# Fitting a minibinder to a mycobacterial sigma factor domain

A helical surface that mixes leucines, tyrosines and basic side chains poses a chemical problem: a binder must cover the oily parts without stranding charged or polar groups away from water. Here the surface belongs to an RNA polymerase sigma factor 70 region 4 type 2 domain-containing protein from Mycobacteriaceae.

Target sequence: MVPSGGADQVKGALTQLSGRYRAMIYRSYYLGWTTAQIAADLGIDDDTVKGELHDALCALRAGLRSGAAQA

Starting binder, 86 residues: SKTLKKLKEIEERLQELLNIVKAATKEEKKKIKKDIEERLSDILQELIKVIVEIGMMSSNEPDEEEIKKTLLVVLDKYIETKEELN

Structure prediction before any mutation:
Amino acid sequence: MVPSGGADQVKGALTQLSGRYRAMIYRSYYLGWTTAQIAADLGIDDDTVKGELHDALCALRAGLRSGAAQA
Amino acid sequence: SKTLKKLKEIEERLQELLNIVKAATKEEKKKIKKDIEERLSDILQELIKVIVEIGMMSSNEPDEEEIKKTLLVVLDKYIETKEELN
């Protein structure tokens, strides 16, 4: 049996993030990069990376709230 | 579950920071801002790891509903602390 679960909703919300947000998240996770290393790779400020990761978390929260209503 | 334990640990750390920032005067916020931002940056890195781990979970994890609820609380606290700090 495959129940609708919270982990599936988090996975769905992650897949709905923009490619840029997902790339930052997975670079941090898989490569172990700091925000400074991500910033250097993207050619932007460390503060900008922190801001974009903040925006990514806002988007994730919004996706989870939508998924919770549908579940 | 190690994932839920990590989320609850992150939630506690965020609640502590949020309490500090909410209780601080505007002048106190200026003095602690750099320290709080560094603490939030550490928490952000840990939170990202936990979020990815959740996304890799198989279906039928026993704590799925509690994990999702706790993650929403954690996201709320992180975002609120950042907003209160500014």
């Amino acid at each position: 049996m495959v129940p609708s679960g919270g982990a599936d909703q988090v996975k769905g919300a992650l897949t709905q993030l923009s490619g840029r947000y997902r790339a930052m998240i997975y670079r941090s996770y898989y490569l172990g990069w700091t925000t400074a290393q991500i910033a250097a790779d993207l050619g932007i400020d460390d503060d900008t990376v922190k801001g974009e990761l903040h925006d990514a978390l806002c988007a994730l929260r919004a996706g989870l709230r939508s998924g919770a209503a549908q579940a | 579950s190690k994932t839920l334990k990590k989320l609850k640990e992150i939630e506690e750390r965020l609640q502590e920071l949020l309490n500090i920032v909410k209780a601080a005067t505007k002048e106190e916020k200026k003095k602690i801002k750099k320290d709080i931002e560094e603490r939030l940056s550490d928490i952000l890195q840990e939170l990202i790891k936990v979020i990815v781990e959740i996304g890799m979970m198989s279906s039928n994890e026993p704590d799925e509903e509690e994990i999702k609820k706790t993650l929403l609380v954690v996201l709320d606290k992180y975002i609120e602390t950042k907003e209160e700090l500014n």

All structures and binding changes here are computed by a model that evaluates predicted interfaces, and none is measured. Each design makes one substitution in the best binder so far, called the incumbent, and is compared with it.

## Along the contact helices

Problem: What does G55A, in the binder's helix 2, do?

Solution: Predicted binding is unchanged, and the starting binder remains the incumbent. G55 only grazes target V10, K11 and L14, whereas alanine rests against K11. There seems to be room for a methyl group, but little reward for it.

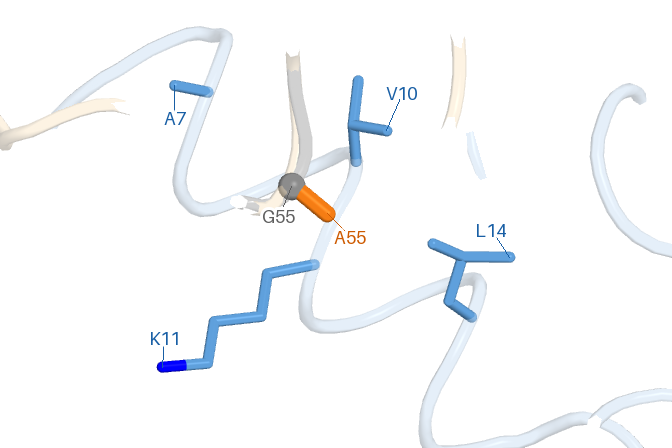
G55A with target A7, V10, K11 and L14; in the close-ups, the old side chain is gray, the new one orange and the target's residues blue. Only one of the repeated predictions is pictured each time, with dashes for its possible hydrogen bonds; the text counts only contacts that most of the models share.

Problem: How does I79A fare in helix 3?

Solution: The modelled interaction holds about level, and the substitution is not kept. I79 lies against target H54, C58 and R61, while alanine hardly reaches R61. Elsewhere, binder S41 gains target K50, but binder V52 and L75 lose target Y26 and L60. The contacts do not explain why so much loss costs so little.

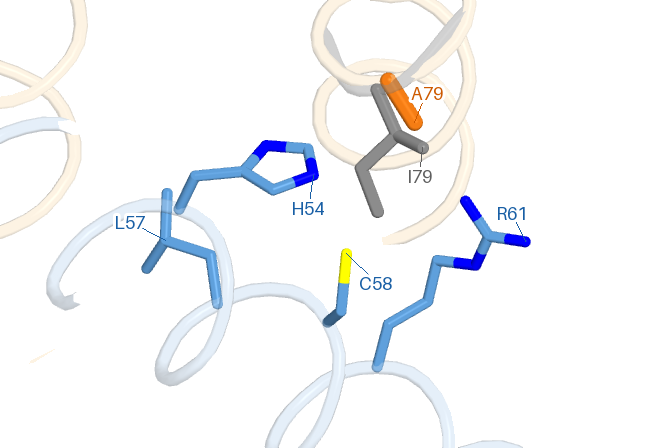
I79A with target H54, L57, C58 and R61.

Problem: What follows from E64G, early in helix 3?

Solution: Predicted affinity stays about the same, so the incumbent stands. E64 leans on target G5 and A7 and hydrogen-bonds to the backbone of G6. Glycine gives up nearly all of this, while binder K68 picks up target V10. The glutamate appears dispensable.

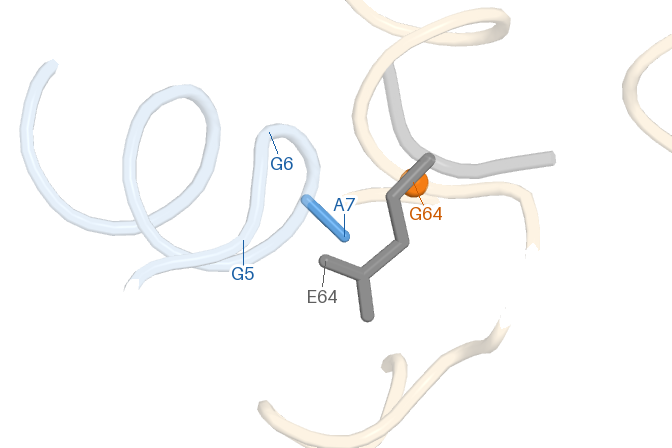
E64G with target G5, G6 and A7.

Problem: What happens with L71D, in the middle of helix 3?

Solution: Predicted binding is reduced, and leucine stays. L71 nestles against target V10 and L64, which the shorter aspartate scarcely meets. The likely cost is twofold: hydrophobic contact disappears, and a carboxylate sits beside nonpolar groups that cannot make up for the water it sheds.

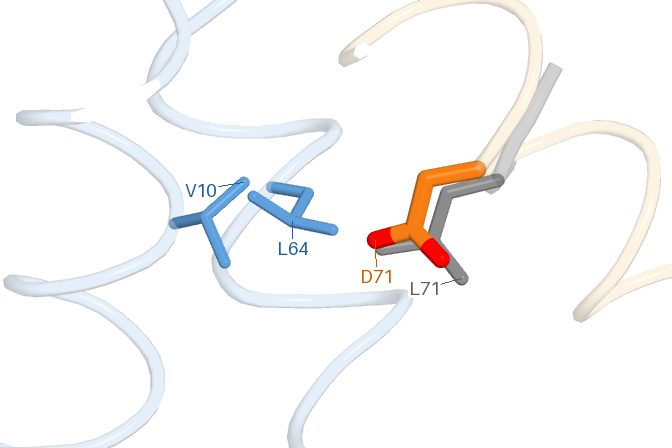
L71D with target V10 and L64.

## The connecting loop and helix 3

Problem: What is the effect of N60V, in the loop between helices 2 and 3?

Solution: Predicted affinity is essentially unaltered, and the substitution is dropped. Neither asparagine nor valine keeps a lasting contact with the target, so the added hydrophobic surface presumably has nothing to cover.

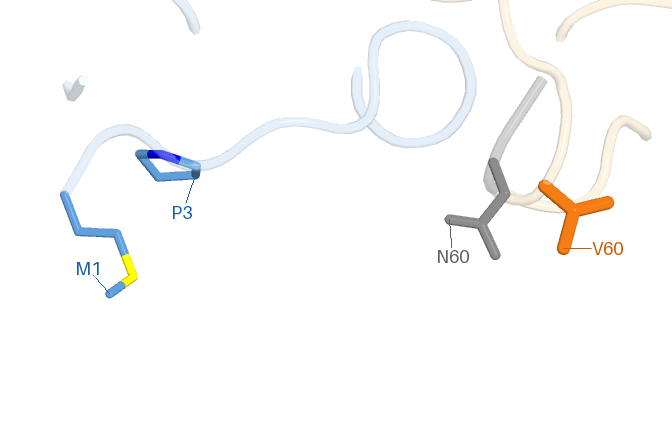
N60V with target M1 and P3.

Problem: How does K68I, in helix 3, compare with the incumbent?

Solution: The two are about equal in predicted binding, so lysine stays. K68 touches target G6 and Q9 and hydrogen-bonds to Q9, while isoleucine retains only G6. Other contacts shuffle: binder L71, for example, loses target V10, and binder E53 gains target Y29. The bond to Q9 seems optional, perhaps because water is an equally good partner.

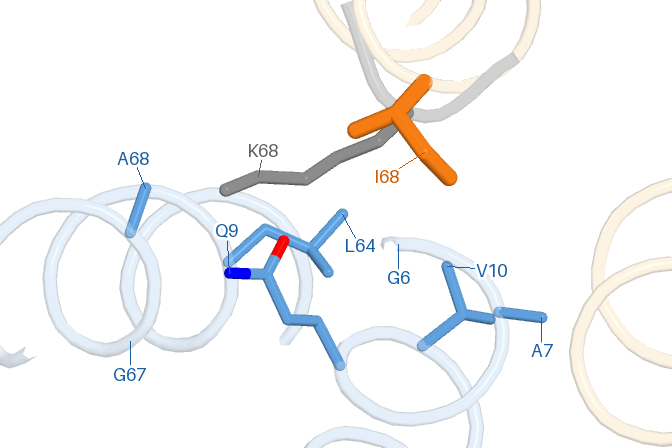
K68I with target G6, Q9, V10 and L64.

Problem: What comes of L72Y, a turn farther along?

Solution: The modelled interaction is about as strong as before, and the incumbent is retained. L72 sits against target R61 and L64. Tyrosine keeps L64 and trades R61 for a hydrogen bond to Q9. Helix 2 also gains contacts near its start and loses others near its end, so the changes may offset one another.

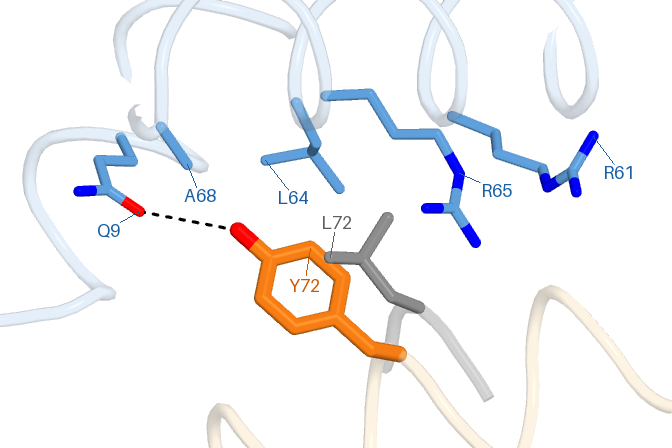
L72Y with target Q9, R61 and L64.

Problem: What does D76W do, one more turn along helix 3?

Solution: The modelled interaction gets weaker, and aspartate is kept. D76 forms salt bridges with target R61 and R65, whereas tryptophan merely lies against R61. A large neutral ring apparently cannot replace a negative charge beside these arginines, though its bulk may also contribute to the loss.

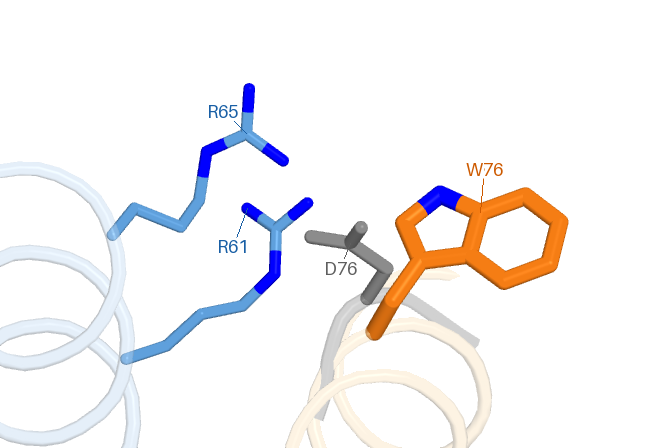
D76W with target R61 and R65.

## Around target Y29 and H54

Problem: What is the result of M56K, at the end of helix 2?

Solution: Predicted binding is improved, and this design becomes the incumbent. M56 rests on target Y29. Lysine only brushes Y29 and Y30, while binder E53 now settles against Y29. A charged side chain may suit this edge better than methionine, or may make room for its neighbour, but the contacts alone do not settle the reason.

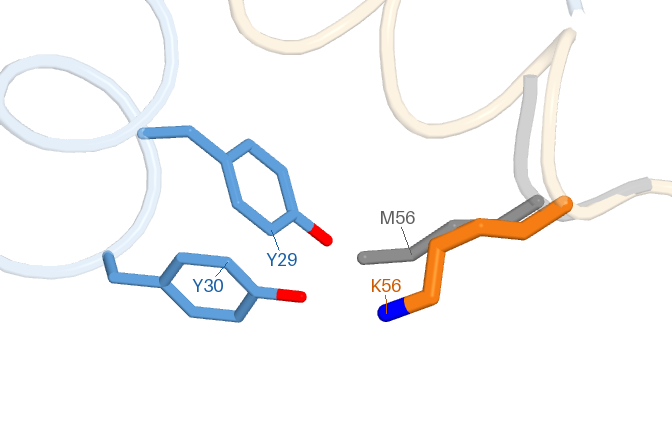
M56K with target Y29 and Y30.

Problem: How does E64S, in helix 3, fare in this background?

Solution: There is no appreciable change in predicted affinity, and E64 stays. In this incumbent, glutamate hydrogen-bonds to the backbone of target G6 and A7. Serine preserves those bonds and the contact with G5, losing only the packing against A7. As with glycine, a long acidic side chain seems unnecessary.

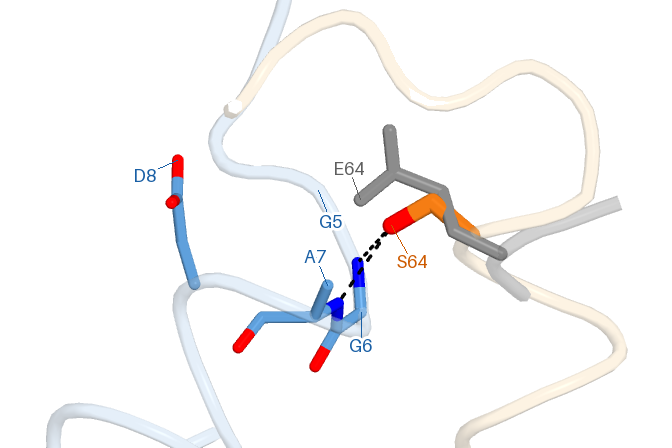
E64S with target G5, G6 and A7.

Problem: What follows from K82Y, near the end of helix 3?

Solution: Predicted affinity is higher, so Y82 joins K56 in the incumbent. K82 makes only glancing contact with target K50 and H54. Tyrosine lies against H54, and binder E83 gains a hydrogen bond to the same histidine. An aromatic ring plausibly covers the imidazole better, and removing a positive charge near target K50 may also help.

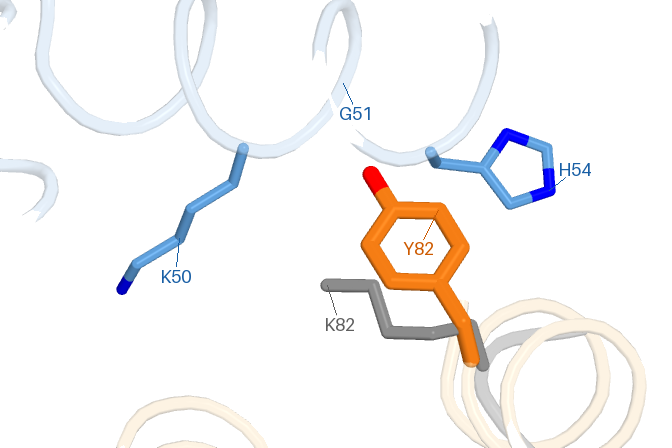
K82Y with target K50, G51 and H54.

Problem: What happens when helix 2 takes E53D?

Solution: The modelled interaction gets stronger, and D53 is carried forward. E53 touches target Y29, while aspartate both touches it and hydrogen-bonds to it. With one methylene fewer, the carboxylate probably sits better for the tyrosine's hydroxyl. The gain comes even though binder L72 loses contact with target R61.

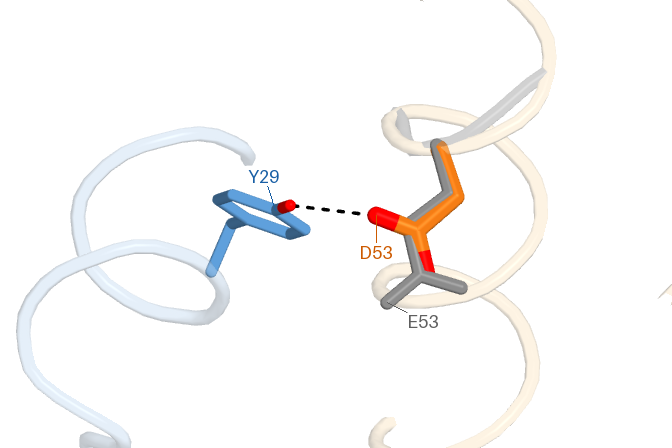
E53D with target Y29.

Problem: What does the same exchange, E83D, do at the end of helix 3?

Solution: Predicted binding is unchanged, and glutamate remains. E83 lies against target H54 and hydrogen-bonds to it, and aspartate keeps just the bond. Shortening the acid creates no new interaction here, which may be why either length serves.

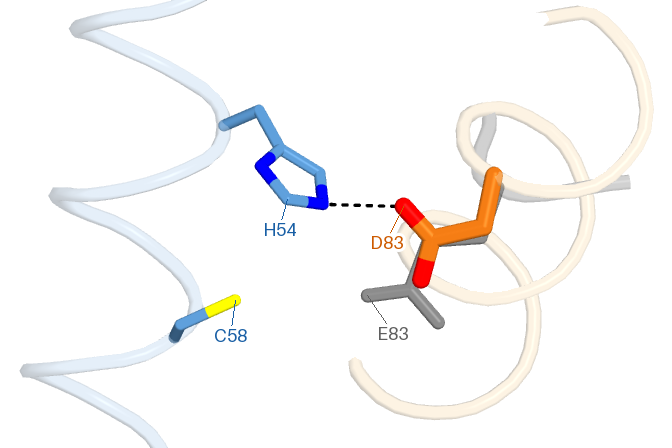
E83D with target H54 and C58.

## The outer edges of the interface

Problem: How does Q45R, in helix 2, affect the design?

Solution: Predicted affinity is much the same, so the incumbent stands. Q45 hydrogen-bonds to the backbone of target G32, while arginine only skims target S28, W33 and T34. Binder L72 regains target R61. The glutamine's bond either contributes little or is offset by such shifts.

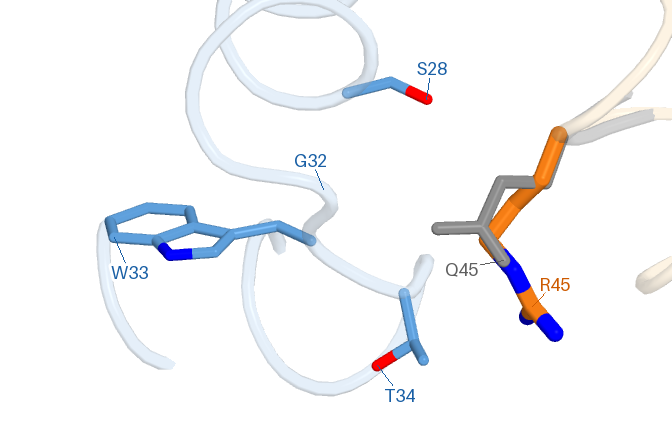
Q45R with target S28, G32, W33 and T34.

Problem: What does E64S do alongside K56, Y82 and D53?

Solution: The modelled interaction is again about level, and serine is not adopted. E64 now only leans on target G5 and A7, whereas serine hydrogen-bonds to the backbone of G6 and A7. Binder K56 and L72 also gain target Y29 and R61. Extra contacts evidently need not raise predicted affinity.

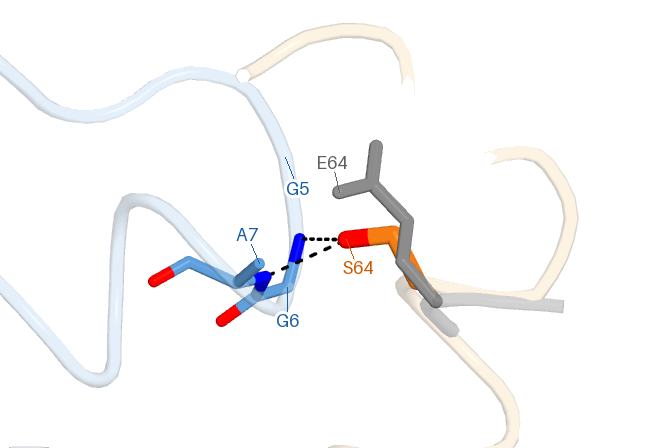
E64S with target G5, G6 and A7.

Problem: What comes of S41T, earlier in helix 2?

Solution: Predicted binding does not shift appreciably, and serine stays. S41 is only just within reach of target T35 and K50, while threonine rests against K50. As with G55A, one added methyl group beside a flexible lysine seems to matter little.

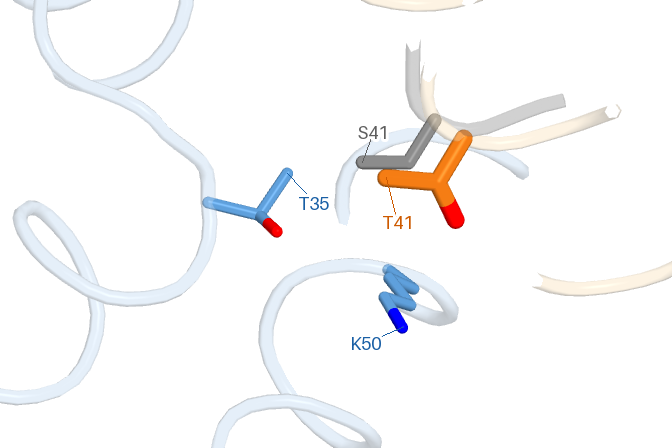
S41T with target T35 and K50.

## What this target wants from a binder

The best design overall carries M56K, K82Y and E53D. Its predicted binding is far better than that of the starting binder, and its interface is modelled with confidence.

Final sequence: SKTLKKLKEIEERLQELLNIVKAATKEEKKKIKKDIEERLSDILQELIKVIVDIGKMSSNEPDEEEIKKTLLVVLDKYIETYEELN

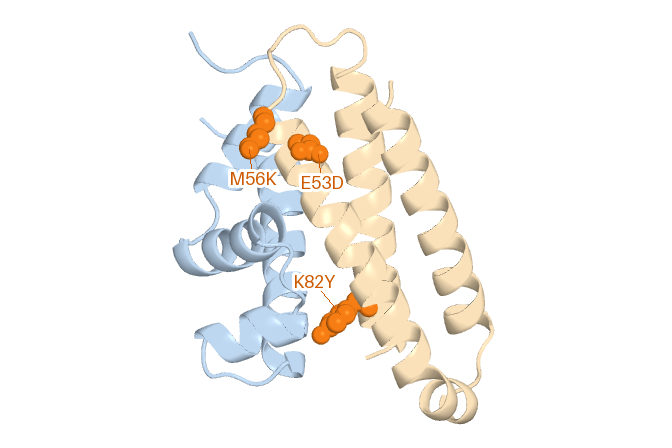
The final complex, with the target pale blue, the binder pale orange and the side chains that differ from the start as orange spheres.

The predictions favor a hydrophobic centre with well-placed polar groups around it. Binder L71 should stay nonpolar against target V10, and binder D76 should keep its negative charge beside target R61 and R65. Binder L44, I48, I51, V52, I54 and L75 cover much of the remaining hydrophobic surface, including target L14, I25, L53, L57 and L60, although none is tested by substitution.

Near the target's tyrosines, the predictions favor a short acid at binder position 53, bonded to Y29, and lysine at 56, which hydrogen-bonds to Y30 in the final model. At target H54 they favor tyrosine at binder position 82, with either acid at 83 supplying a hydrogen bond.

Binder positions 41, 45, 55, 60, 64, 68, 72 and 79 tolerate the replacements tried without predicted gain. The changes to avoid are those that put a charge into the hydrophobic patch or trade the arginines' acidic partner for neutral bulk.